An antibody Fv against a bacterial MoaD/ThiS family protein

A phenylalanine juts from a strand of the target, a bacterial MoaD/ThiS family protein, offering a broad nonpolar ring amid a site built mostly of strands and loops. The binder is an antibody Fv, with residues numbered sequentially along its heavy and light chains. Every complex here is a computed model, and every binding outcome is a prediction drawn from such models rather than a measurement.

Target sequence: MSVKIHLSSHVRSYTGGRAQVEAEGGTLGDVMADLERRYPGIRFRVIDEQDRIRAHMNFFVGGVLARDLGQRIRPGDEVFILGALSGG

Starting design: VH: QVQLVQSGAEVKKPGASVKVSCKASGYTFWYDMINWVRQATGQGLEWMGWMLPNYDLEGYAQKFQGRVTMTRNTSISTAYMELSSLRSEDTAVYYCARSPLATTPEEYGGFDVWGQGTTVTVSS VL: QSVLTQPPSVSAAPGQKVTISCSGSSSDIGYLPMYWYQQLPGTAPKLLIYSNDRRPSGIPDRFSGSKSGTSATLGITGLQTGDEADYYCGTYDGSHKSEYVFGGGTKLTVL

Predicted structure:
Amino acid sequence: MSVKIHLSSHVRSYTGGRAQVEAEGGTLGDVMADLERRYPGIRFRVIDEQDRIRAHMNFFVGGVLARDLGQRIRPGDEVFILGALSGG
Amino acid sequence: QVQLVQSGAEVKKPGASVKVSCKASGYTFWYDMINWVRQATGQGLEWMGWMLPNYDLEGYAQKFQGRVTMTRNTSISTAYMELSSLRSEDTAVYYCARSPLATTPEEYGGFDVWGQGTTVTVSS
Amino acid sequence: QSVLTQPPSVSAAPGQKVTISCSGSSSDIGYLPMYWYQQLPGTAPKLLIYSNDRRPSGIPDRFSGSKSGTSATLGITGLQTGDEADYYCGTYDGSHKSEYVFGGGTKLTVL
Repeated sequence: MSVKIHLSSHVRSYTGGRAQVEAEGGTLGDVMADLERRYPGIRFRVIDEQDRIRAHMNFFVGGVLARDLGQRIRPGDEVFILGALSGG
Repeated sequence: QVQLVQSGAEVKKPGASVKVSCKASGYTFWYDMINWVRQATGQGLEWMGWMLPNYDLEGYAQKFQGRVTMTRNTSISTAYMELSSLRSEDTAVYYCARSPLATTPEEYGGFDVWGQGTTVTVSS
Repeated sequence: QSVLTQPPSVSAAPGQKVTISCSGSSSDIGYLPMYWYQQLPGTAPKLLIYSNDRRPSGIPDRFSGSKSGTSATLGITGLQTGDEADYYCGTYDGSHKSEYVFGGGTKLTVL
């Protein structure tokens, strides 16, 4: 099941500058494993050695903040991988 | 508190382009989307697309793909929607609206703040 | 593309209750939260109900929402003449959850 993934600008260095990419998986963890296979290095940029989403990153699945890599990906869900901003 | 203030009314000829601005104030959340919605006189609401201004991300409704462009100037908290190759059927009020990204499924917000609307009239 | 179908109009007397239906054309609408918007004459729409049945701050509890399967209902009790407006349901498109769709709208007349 192909999943559209939207990337904030500082993550795009790992995808050749592409803002949107695709990957496959039934959970966020599966999607990130597939994304790492396609774009080496991207997983560690946003996920730490303990398989936790890094504190400066926010993942949204289907418009809702994902708490961990166990987040289910349903048909039609899109994933946003966004850097936390210090504004405001 | 949170406000979206849009640019003034426009009158355009067929084939021209229009660019509507939407200035945000009083809000501090970085993950909010700006959506663009239009409404022809006596008609329903029509969604045109979304943007995340602070992340340089946007998506367009398929009907408008190729004619709509969304841009931003984040230093002045302003989003823009440009519609090209205008036709008389594009005569409508154009709205920007905020939709926050949710922290839980129960907080999955709708369009909770709307601009006042910008009337665009396309006539020869 | 998902389609949300609303009756074109409803009417009731002041003080009465009215319901406005919103029916989805796709089974995906059963998973998706439903939203309701009120548009008073000459004004921008206002969010009335989100996530099927929740009210934003400032919306009185005589406005209620519910959802069953692919169908949603806006309920308005204690009707006032100021409730005369167009009401729209909306939700994310089940095919691409970054897209949005509105119902055709329902004109409420308070007689």

That ring is target Phe80, and in the starting design heavy Met33, Trp50 and Leu52 gather around it. Each trial applies one or more substitutions to the baseline, meaning the best design so far.

Trial 1. The combined heavy Y31F, Y55N and Y108W change is predicted to hurt binding badly. In the baseline, heavy Tyr31 hydrogen-bonds to target Asn58 and rests against Phe60 and Leu82. Heavy Tyr55 lies across target Ser8, Leu82, Gly83 and Leu85, while heavy Tyr108 meets target Gly63. The substitutions remove a hydroxyl, remove a ring and enlarge a ring, respectively. The variant cannot be placed reliably on the target, and the blame cannot be divided among them.

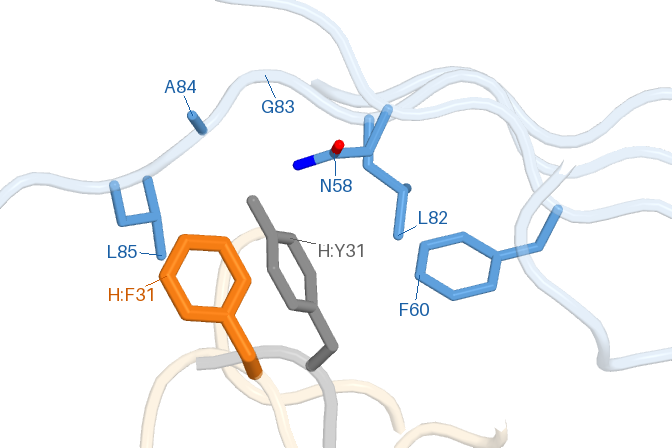
Heavy Y31F, overlaid on the baseline pose, with the old side chain in gray, the new one in orange and target residues including Asn58, Phe60 and Leu82 in blue. The close-ups each come from a single predicted structure, whose polar contacts are dashed; the text follows the consensus of the predictions, so the two can differ.

Trial 2. After heavy N54G, the binder is expected to bind more loosely. Heavy Asn54, in CDR-H2, leans on target Leu85. Glycine has no side chain to do so and makes a loop more flexible. Either effect might matter in this background, but the model gives no dependable pose to check.

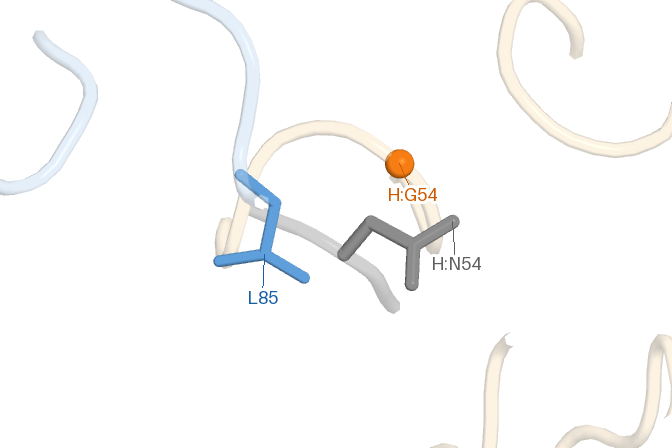
Heavy N54G beside target Leu85.

Trial 3. With heavy Y55I, D56R and E58T, predicted binding weakens sharply. The backbones of heavy Tyr55 and Asp56 hydrogen-bond to target Arg12, on a helix, and heavy Glu58 just brushes target Gln20. The variant loses a ring and two negative charges and brings a positive charge near that arginine. Poorer packing and repulsion are both plausible, though its placement is too uncertain to say.

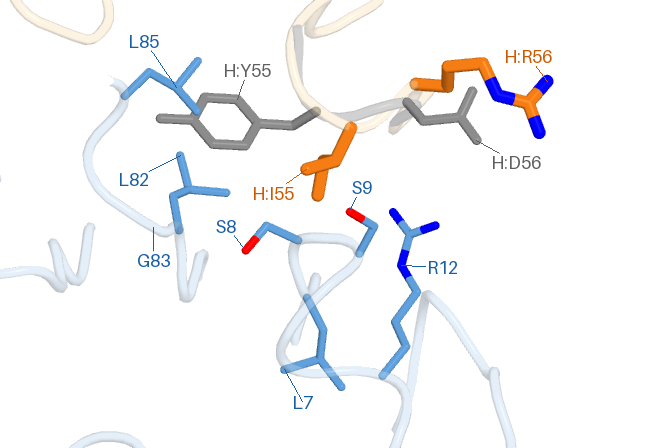
Heavy Y55I and D56R, overlaid on the baseline pose, near target Ser8, Arg12, Leu82 and Leu85.

Trial 4. The light G94K change greatly hurts predicted binding. Light Gly94, in CDR-L3, only grazes target Pro75 and Gly76, and no trustworthy pose emerges with lysine. So little contact cannot explain the loss. The position may lack room for a long side chain, or the loop may need a backbone shape that glycine adopts easily.

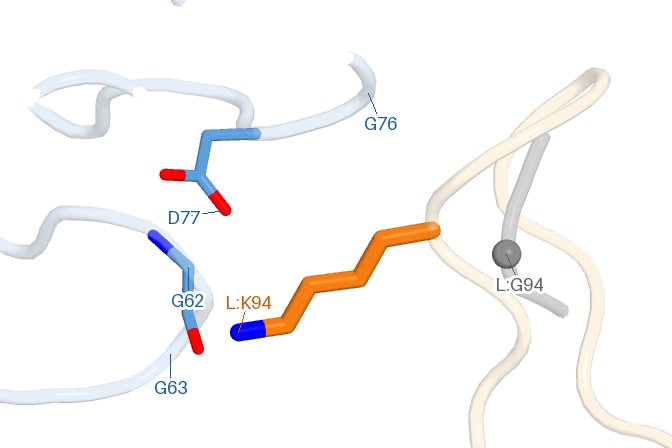
Light G94K, overlaid on the baseline pose, with target Gly62, Gly63, Gly76 and Asp77.

Trial 5. After heavy Y55S, the modelled binder likely binds far more loosely. Heavy Tyr55 spans the surface from target Ser8 to Leu82 and Leu85, and its hydroxyl hydrogen-bonds to the backbone of target Gly83. Serine keeps a hydroxyl but has neither the reach nor the nonpolar face, and the variant finds no convincing pose. This single substitution suggests that the large side chain is an anchor.

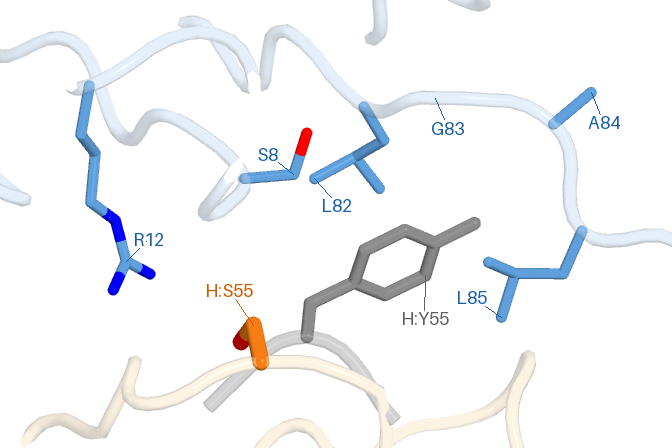
Heavy Y55S, overlaid on the baseline pose, among target Ser8, Arg12, Leu82, Gly83 and Leu85.

Trial 6. With heavy W30E, heavy N54K and light K97S, computed binding weakens greatly. Heavy Trp30 covers target Leu85 and Ser86, and heavy Asn54 touches the same leucine. Light Lys97 forms a salt bridge with target Asp77 and a backbone hydrogen bond with Gly76. Charged side chains may suit the leucine poorly, and serine cannot form a salt bridge, but with no reliable pose and all three made together, none can be singled out.

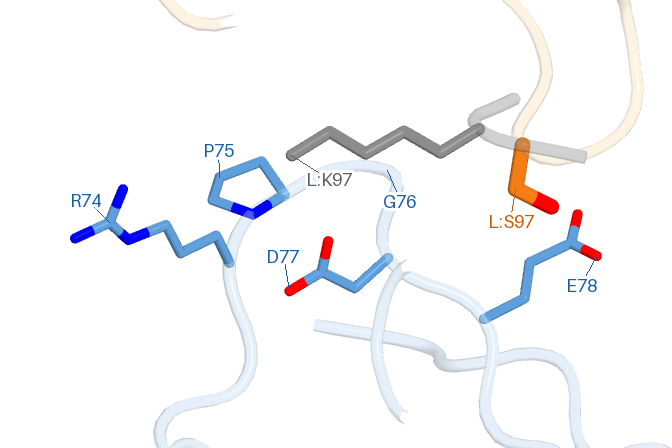
Light K97S, overlaid on the baseline pose, beside the target stretch from Arg74 to Glu78.

Trial 7. The heavy E58S change is predicted to hurt binding severely. Heavy Glu58 makes only glancing contact with target Gln20, yet the serine variant has no well-defined placement. The contacts do not explain this result.

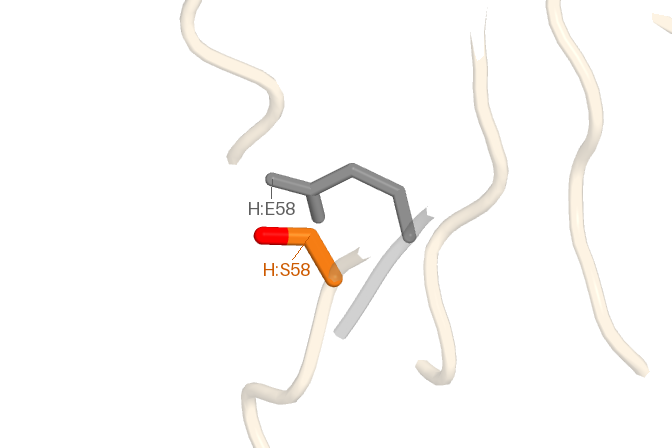
Heavy E58S, with no target residue near enough to draw.

Trial 8. After light H96Y, the binder is predicted to bind more loosely. Light His96 skims target Gly76 and Glu78, whereas tyrosine skims only Gly76. Elsewhere, heavy Met33 leaves target Phe80, and backbone hydrogen bonds vanish between heavy Ala102 and target Gly63 and between light Lys97 and target Gly76. The larger ring may nudge the whole Fv, which would account for losses on both chains.

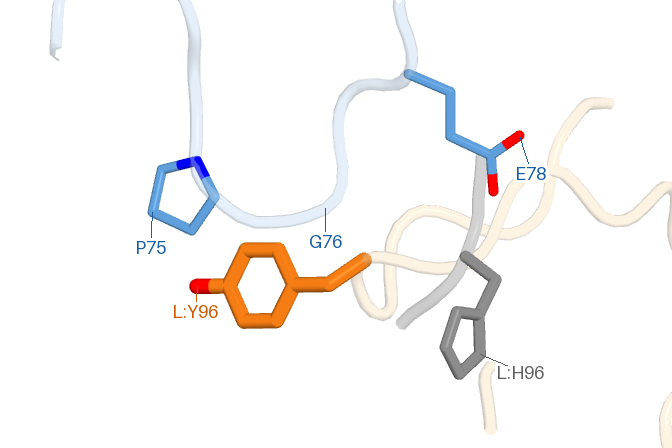
Light H96Y near target Pro75, Gly76 and Glu78.

Trial 9. With heavy Y55I alone, predicted binding weakens steeply. Isoleucine is nonpolar, as the neighboring target Leu82 and Leu85 are, but the variant yields no credible pose. Taken with the serine result, this suggests that neither a hydroxyl nor hydrophobicity is enough, and that the long, flat shape of tyrosine matters.

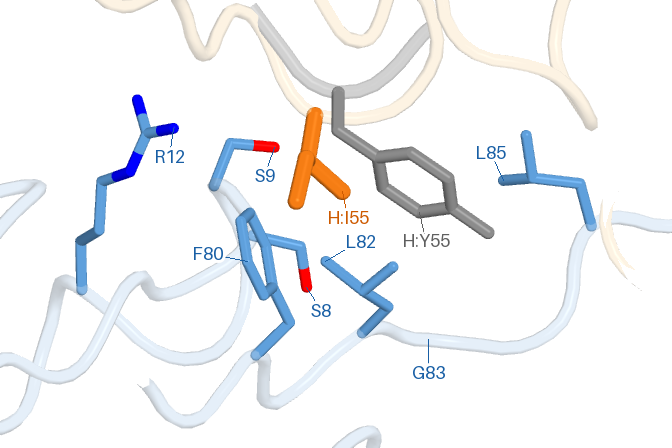
Heavy Y55I, overlaid on the baseline pose, with target Ser8, Phe80, Leu82, Gly83 and Leu85.

Trial 10. The heavy L57I change hurts modelled binding. Heavy Leu57 fits against target His6 and Leu7, on a strand. Isoleucine has the same atoms but branches closer to the backbone, which may spoil that fit, although its contacts cannot be read with confidence. The starting design is still the baseline.

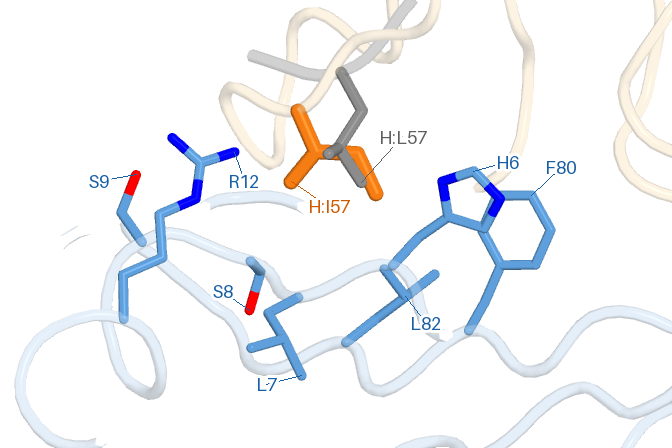
Heavy L57I near target His6, Leu7, Ser8 and Phe80.

Trial 11. After heavy M33K, N54G and T103E, the binder is predicted to bind tighter. Heavy Met33 had touched target Phe80 and heavy Asn54 target Leu85, but neither replacement holds a lasting contact. Heavy Tyr31 also stops packing against target Asn58 and Leu82. Heavy Glu103, in CDR-H3, sits at the fringe of target Val64, Leu65 and Arg67, as threonine did. Attraction to that arginine is conceivable, but the contacts do not explain the gain. Notice that heavy N54G was unfavorable alone, so its companions may offset or alter its effect. All three substitutions enter the baseline.

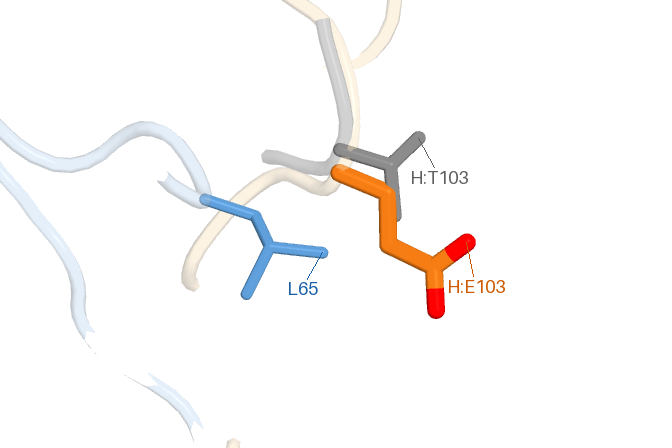
Heavy T103E beside target Leu65.

Trial 12. With light K97S, predicted binding improves. Light Lys97 gives up its salt bridge to target Asp77 and a hydrogen bond to the Pro75 backbone. Serine keeps the backbone pairing with target Gly76 and still touches Asp77. It also bonds to target Glu78, through both its own backbone and its hydroxyl, while light Tyr31 settles against target Arg74. A short polar side chain seems to fit this loop more closely. The substitution is carried forward, and it points suspicion in trial 6 toward the heavy-chain changes, though the background differs.

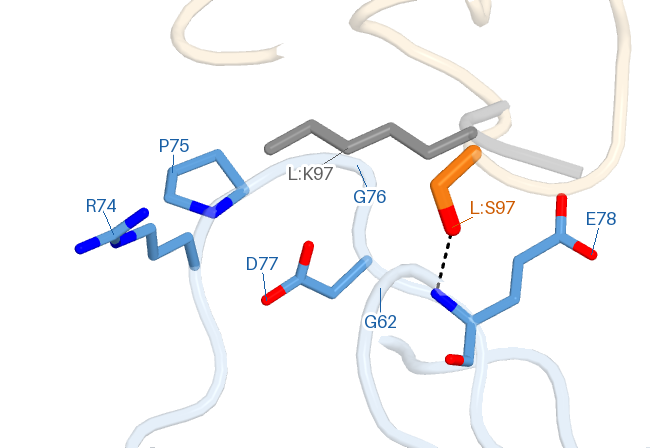
Light K97S with target Arg74, Gly76, Asp77 and Glu78.

Trial 13. The heavy E58H change is expected to hurt binding greatly. Heavy Glu58 still scarcely reaches target Gln20, and histidine, like serine, leaves the pose unresolved. Direct contact again offers no explanation. The glutamate might support the shape of CDR-H2 or supply a useful negative charge.

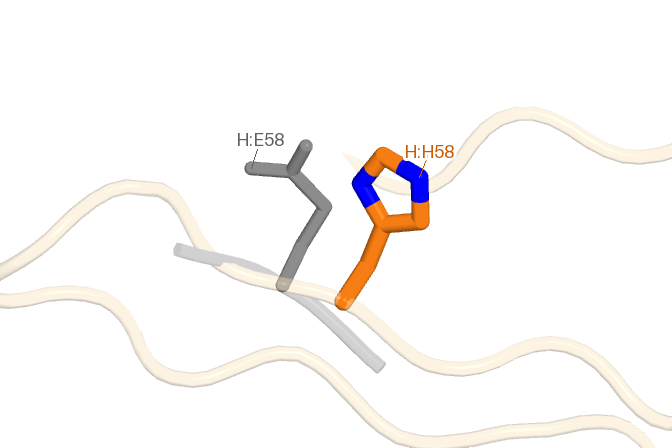
Heavy E58H, with no target residue within drawing range.

Trial 14. After heavy L101Q, the modelled binder likely binds much more loosely. Heavy Leu101, in CDR-H3, presses on target Phe60, and so does glutamine. Heavy Asp56 gains a salt bridge to target Arg12, but backbone hydrogen bonds are lost from heavy Tyr55 to target Arg12 and from light Ser97 to target Glu78. A contact can persist while its quality falls: a polar amide probably pays to shed water against a ring that offers little in return.

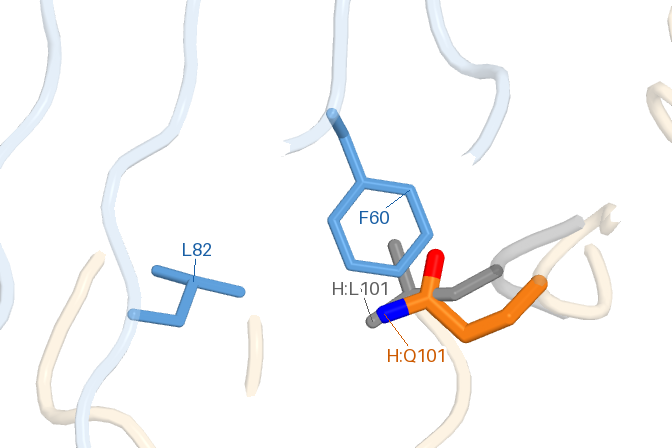
Heavy L101Q beside target Phe60 and Leu82.

Trial 15. With heavy Y55L, heavy E103D and light S95N, computed binding weakens drastically. Heavy Glu103 lies at the edge of target Val64, Leu65 and Arg67, and light Ser95 hardly meets target Gly76, whereas heavy Tyr55 is well seated on target Ser8, Leu82 and Leu85. The variant has no secure pose. Earlier trials make the lost tyrosine the leading suspect, but this one does not isolate it.

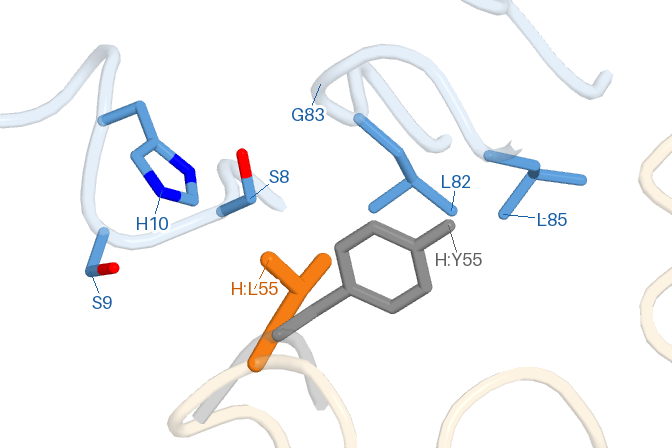
Heavy Y55L, overlaid on the baseline pose, near target Ser8, Leu82, Gly83 and Leu85.

The best design overall is the baseline from trial 12, carrying heavy M33K, N54G and T103E with light K97S. Its predicted binding is far better than that of the starting design, and its interface is modelled with moderate confidence.

Final design: VH: QVQLVQSGAEVKKPGASVKVSCKASGYTFWYDKINWVRQATGQGLEWMGWMLPGYDLEGYAQKFQGRVTMTRNTSISTAYMELSSLRSEDTAVYYCARSPLAETPEEYGGFDVWGQGTTVTVSS VL: QSVLTQPPSVSAAPGQKVTISCSGSSSDIGYLPMYWYQQLPGTAPKLLIYSNDRRPSGIPDRFSGSKSGTSATLGITGLQTGDEADYYCGTYDGSHSSEYVFGGGTKLTVL

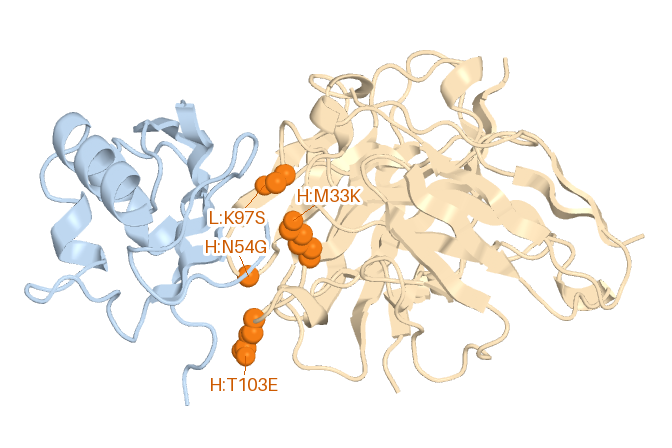
The final complex, with the target in pale blue, the binder in pale orange and side chains that differ from the start as orange spheres.

The predictions favor a binder that covers the target's strands with aromatic and nonpolar side chains. They prefer tyrosine at heavy 55 against target Ser8, Leu82 and Leu85, leucine at heavy 57 against target His6 and Leu7, and leucine at heavy 101 against target Phe60. Heavy Trp50 and Leu52 cover target Phe80, and heavy Pro105 and Tyr108 meet target Val64, though no trial tests these individually. Around this core, backbone hydrogen bonds hold target Arg12 and Leu65, and the target loop from Gly76 to Glu78 favors a small, hydrogen-bonding serine over lysine at light 97. Heavy Lys33, Gly54 and Glu103 are supported only as a set.

The predictions argue against trading the ring at heavy 55 for a small or aliphatic side chain, moving the branch at heavy 57, putting a polar amide at heavy 101 or enlarging light His96 to tyrosine. They also favor keeping heavy Glu58 and light Gly94, however little of the target those residues touch.